The target is a Clostridiaceae protein containing an MpsC domain of the Na+-translocating membrane potential-generating system. Its binding site spans helices and adjoining loops, where a hydrophobic surface is bordered by charged side chains.

Target sequence: MLSKERSKILKIVDEVYKYFIEHTHTCHITSTIDFNEAETNIKFKVRLKDKKEMQDVIEHLDKLFSVQRYREVEELYWNLTGDCYTSDETNLVGMMVDDFKIEAEDEVLRLYLVRRR

Starting minibinder, 69 residues: SEELRRLMRKAYERGDKALAKFLIKAIVAEQLGDYEIFEQEPPESKDEELGKEVKELLRQLAEEAKANQ

Binder helix 1 lies against the target from Tyr70 to Leu80. Helix 2 crosses target Val67, Val73, Leu76 and Leu92, and forms salt bridges with target Asp83 and Glu89. All structures and binding effects described here are computed, not measured. Each mutant is compared with the parent, the best design so far, and a substitution is carried forward only if the mutant ranks better.

## Mutant 1: I24M

Binder Ile24, in helix 2, rests against target Val73, Leu76 and Tyr77. With methionine in its place, the mutant ranks worse. No reliable pose emerges, but the branched isoleucine may fit this hydrophobic patch more snugly than a long, flexible chain.

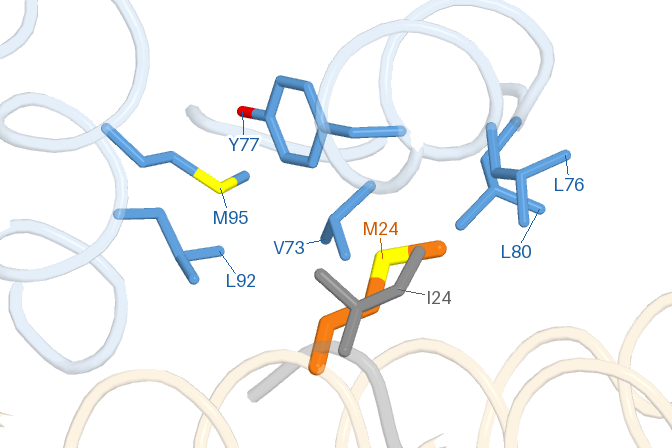
I24M with target Val73, Leu76 and Tyr77, showing the old side chain in gray, the new one in orange and target residues in blue. In every panel, a dashed line is a polar contact in that particular model; some don't hold up in repeat predictions, and the text doesn't count them.

## Mutant 2: A20K

Lysine replaces Ala20, a helix 2 residue that only grazes target Leu80. The modelled interaction gets much weaker. The binding geometry is uncertain, though a charge placed beside the target's leucines could be costly to shield from water.

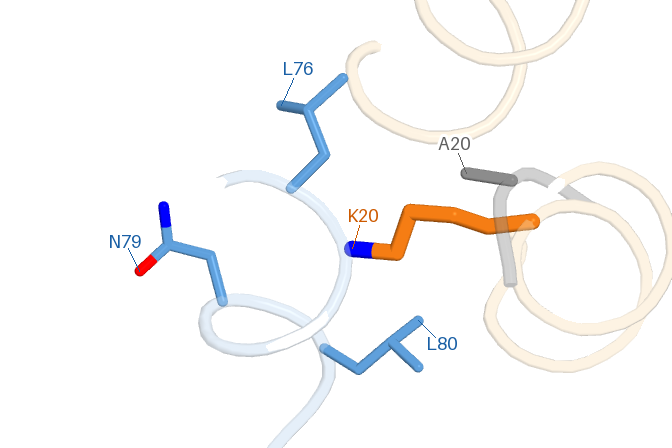
A20K beside target Leu76, Asn79 and Leu80.

## Mutant 3: L32D

Binder Leu32, late in helix 2, contacts target Lys63, Leu64 and Val67. Changing it to aspartate is predicted to diminish binding. The mutant cannot be placed with confidence; the loss of nonpolar surface probably outweighs any attraction to target Lys63.

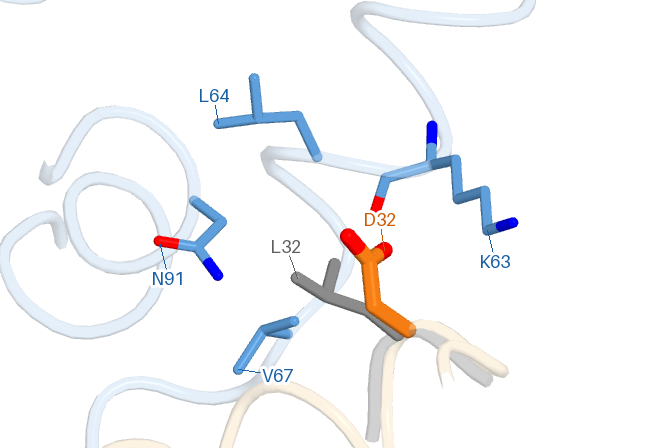
L32D with target Lys63, Leu64 and Val67.

## Mutant 4: Q31Y

Tyrosine takes the place of Gln31 in helix 2, which touches target Val67 and Gln68 and hydrogen-bonds to the latter's backbone. This mutant ranks worse and has no dependable pose. A rigid ring may be unable to reproduce the amide's hydrogen bond.

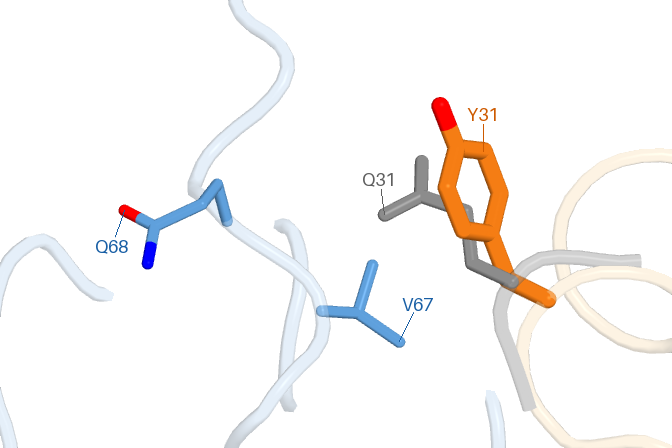
Q31Y next to target Val67 and Gln68.

## Mutant 5: L32F

This substitution puts an aromatic ring where binder Leu32 meets target Lys63, Leu64 and Val67. The modelled interaction gets weaker. Although the new contacts are unresolved, hydrophobicity alone seems insufficient here, and the ring may be too broad.

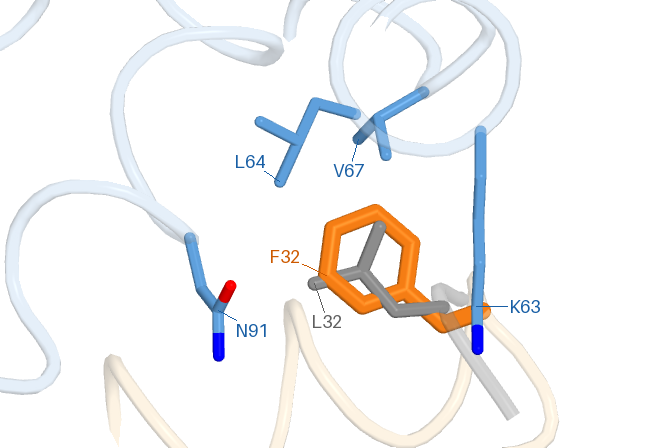
L32F alongside target Lys63, Leu64 and Val67.

## Mutant 6: K25I

Lys25 of helix 2, which leans on target Leu92, becomes isoleucine. Predicted binding is about the same, so the parent stays. Isoleucine also contacts Leu92, suggesting that it merely stands in for the hydrocarbon part of lysine.

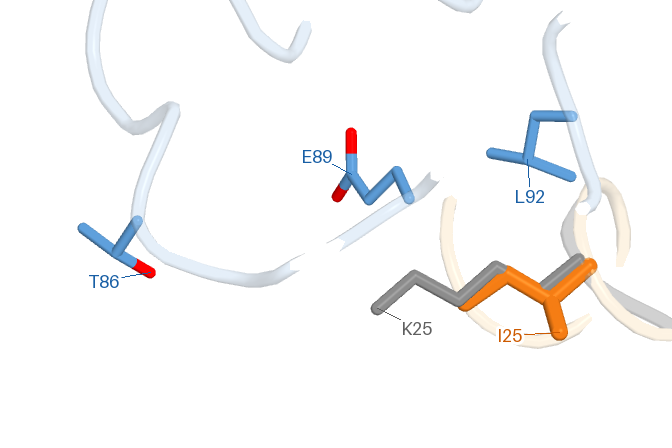
K25I with target Thr86, Glu89 and Leu92.

## Mutant 7: K17Y

Early in helix 2, Lys17 touches target Leu80 and forms a salt bridge with target Asp83. The tyrosine mutant ranks about level with the parent. The ring keeps the Leu80 contact but loses Asp83, while binder Met8 gains contact with target Glu72. Either the salt bridge contributes little or the new packing offsets its loss.

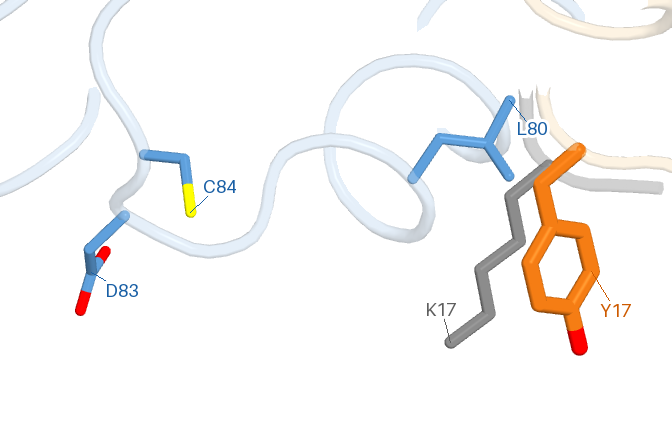
K17Y near target Leu80, Asp83 and Cys84.

## Mutant 8: A18D

Aspartate replaces Ala18, a helix 2 residue in marginal contact with target Cys84. The modelled interaction is essentially unchanged. Asp18 makes no persistent contact with the target, so its charge probably stays in water.

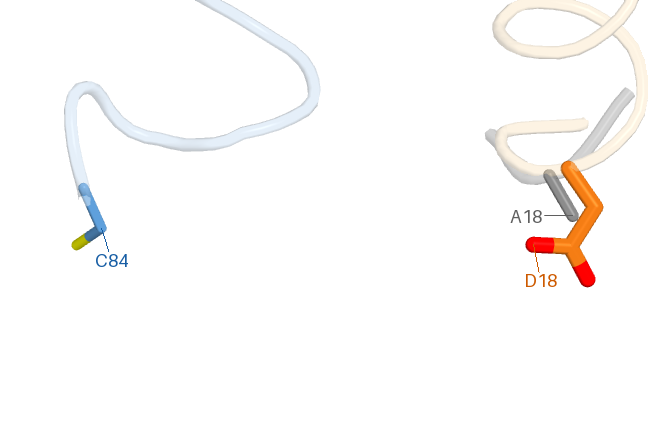
A18D and target Cys84.

## Mutant 9: Y12I

Tyr12 of helix 1 lies against target Leu76, Asn79 and Leu80, with a hydrogen bond to Asn79. Isoleucine here is predicted to diminish binding. No trustworthy pose is available, but a shorter side chain without a hydroxyl plausibly covers less of this surface.

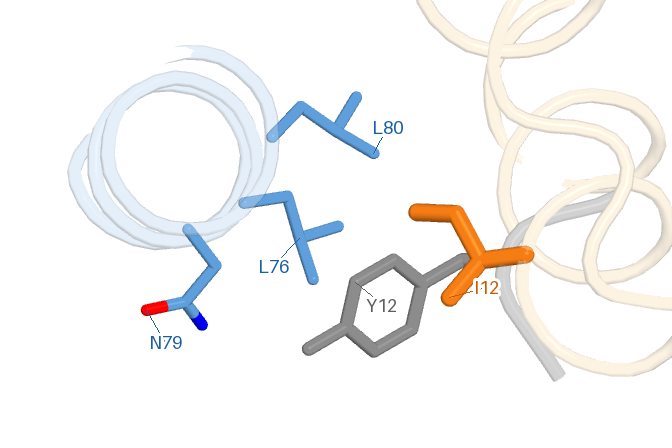
Y12I with target Leu76, Asn79 and Leu80.

## Mutant 10: A20S

Serine adds a hydroxyl to binder Ala20, which scarcely reaches target Leu80. The ranking hardly moves. Ser20 sits against Leu80, and this small, neutral group appears to be accommodated without adding much.

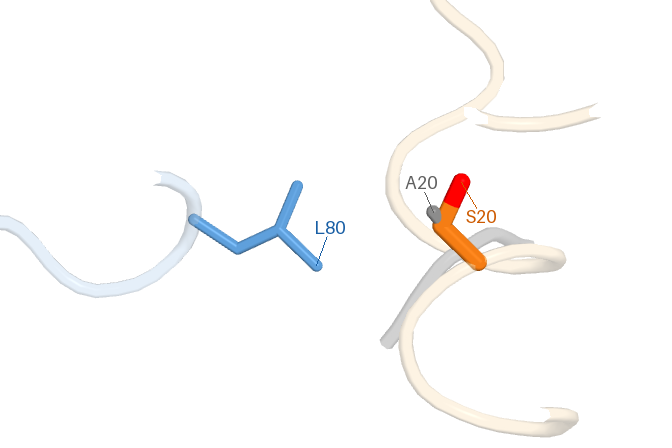
A20S beside target Leu80.

## Mutant 11: Q31F

Phenylalanine replaces binder Gln31, which contacts target Val67 and hydrogen-bonds to the backbone of target Gln68. The modelled interaction weakens, leaving the pose uncertain. Both aromatic substitutions remove the amide and add bulk, and either change could be responsible.

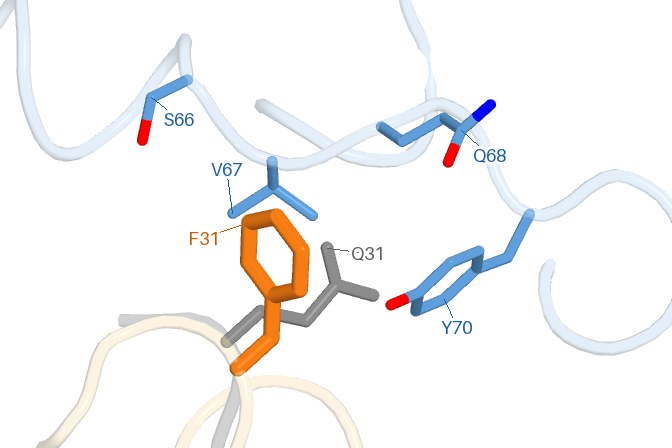
Q31F with target Ser66, Val67, Gln68 and Tyr70.

## Mutant 12: A20L

Binder Ala20, at the fringe of target Leu80, is enlarged to leucine. Little change in binding is predicted. Leu20 reaches target Leu76, and binder Met8 and Lys21 gain contacts with target Glu72 and Leu80, respectively. However, binder Tyr12 loses target Asn79 and Leu80, including its hydrogen bond, so gains and losses may cancel. Tolerance of leucine suggests that lysine's penalty here comes more from charge than from size.

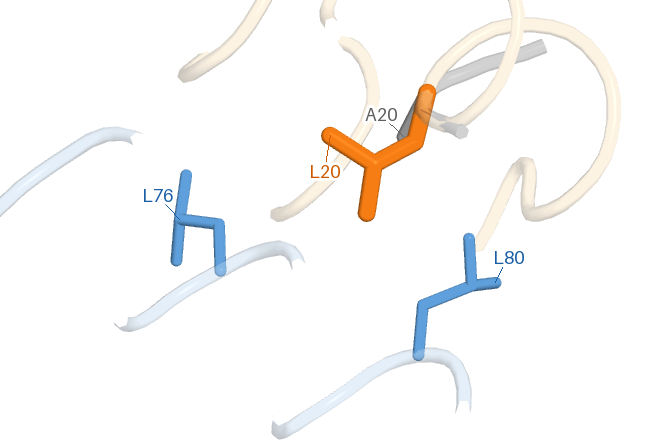
A20L with target Leu76 and Leu80.

## Mutant 13: M8G

Glycine removes the side chain of Met8, which extends from helix 1 onto target Val73 and Leu76. The mutant ranks about the same as the parent. Gly8 retains only a faint contact with Leu76, and the contacts do not explain why the lost packing costs so little.

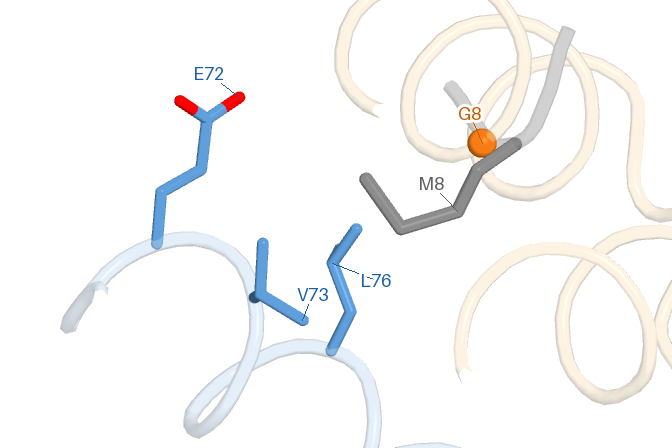
M8G near target Glu72, Val73 and Leu76.

## Mutant 14: L32M

Methionine replaces binder Leu32 against target Lys63, Leu64 and Val67. This mutant ranks better and becomes the parent. Met32 touches the same residues, so the gain may lie in fit: an unbranched, flexible, nonpolar chain could settle here more readily than leucine, phenylalanine or charged aspartate.

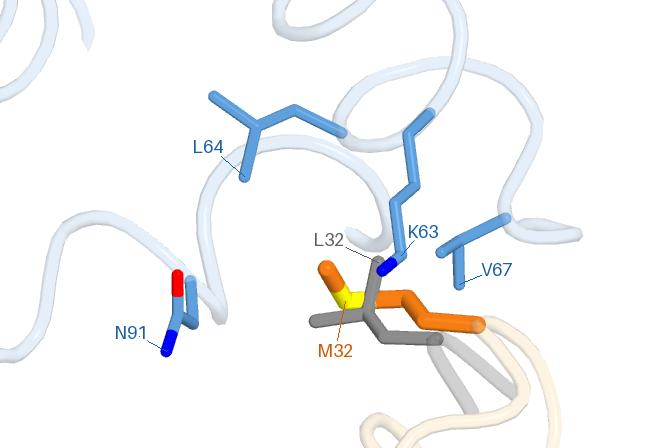
L32M with target Lys63, Leu64 and Val67.

## Mutant 15: K25F

In the L32M parent, phenylalanine replaces binder Lys25, which contacts target Leu92. The substitution is predicted to boost binding and is carried forward. Phe25 keeps Leu92 and adds target Tyr85, Ser87, Asp88 and Glu89. Its broad ring probably helps by reaching a loop that isoleucine does not engage.

Neighbouring contacts also shift. Binder Lys17, Lys21 and Phe22 gain target Cys84, Leu80 and Tyr85, respectively. The binder loses its Tyr12 hydrogen bond to target Asn79, its Lys17 salt bridge to target Asp83, and a contact between its Ile24 and target Met95.

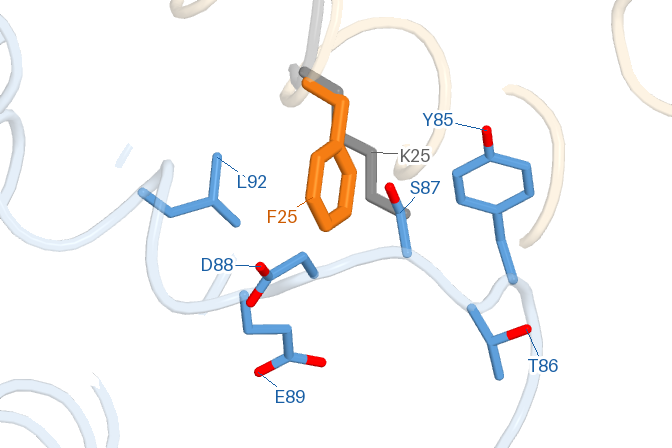
K25F with target Tyr85, Ser87, Asp88, Glu89 and Leu92.

## Mutant 16: R5F

Arg5 of helix 1 rests on target Tyr70 and Val73 in the L32M+K25F parent. With phenylalanine there, the modelled interaction gets stronger, making this mutant the new parent. Phe5 has the same partners, whose aromatic and aliphatic surfaces likely suit a neutral ring better than charged arginine.

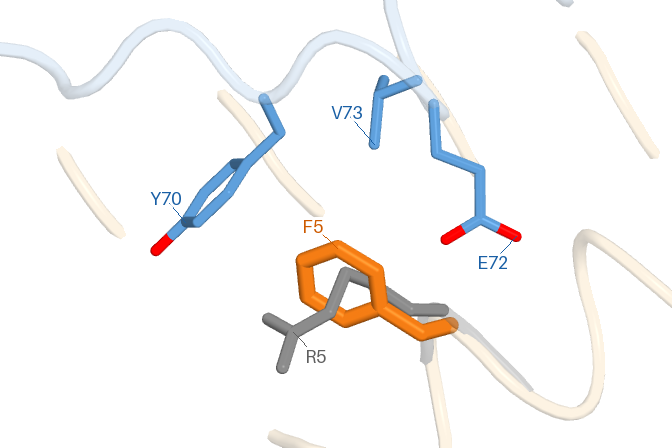
R5F beside target Tyr70, Glu72 and Val73.

## Mutant 17: A18L

Leucine replaces binder Ala18, which in the current parent sits against target Cys84. The mutant ranks worse and is not kept. Leu18 touches target Cys84 and Tyr85, and binder Tyr12 regains its hydrogen bond to target Asn79. Binder Lys17 and Ile24 also pick up target Asp83 and Met95, respectively. However, binder Lys17 and Lys21 both lose target Cys84, and Lys21 loses target Leu80. The larger side chain may disturb how the loop seats against helix 2.

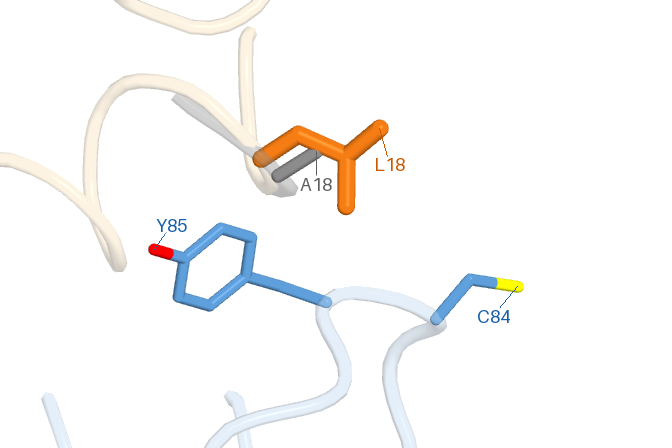
A18L with target Cys84 and Tyr85.

## Final design

The best design, R5F+K25F+L32M, ranks far better than the starting binder, and its interface is predicted with confidence.

Final sequence: SEELFRLMRKAYERGDKALAKFLIFAIVAEQMGDYEIFEQEPPESKDEELGKEVKELLRQLAEEAKANQ

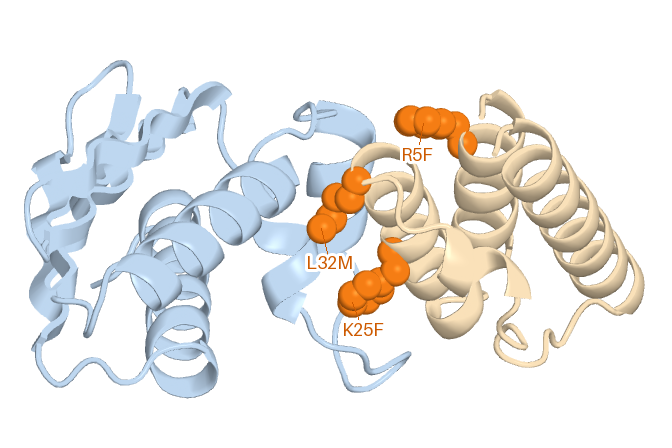
The final complex, with the target in pale blue, the binder in pale orange and the side chains of R5F+K25F+L32M as orange spheres.

## What the target favors

The predictions favor nonpolar side chains shaped to each part of the site. On the binder, these are phenylalanine at position 5 against target Tyr70 and Val73, branched isoleucine at 24 on the central hydrophobic patch, phenylalanine at 25 between target Leu92 and the Tyr85 loop, and flexible methionine at 32 near target Leu64 and Val67. They also favor retaining binder Tyr12 over target Leu76 and Leu80, and binder Gln31 with its hydrogen bond to the target backbone.

Binder positions 8 and 17 appear more forgiving, though each rests on a single substitution, and position 20 accepts alanine, serine or leucine. The predictions argue most strongly against lysine at 20. They also disfavor isoleucine at 12, methionine at 24, aromatic rings at 31, aspartate or phenylalanine at 32 and, in the final design, leucine at 18.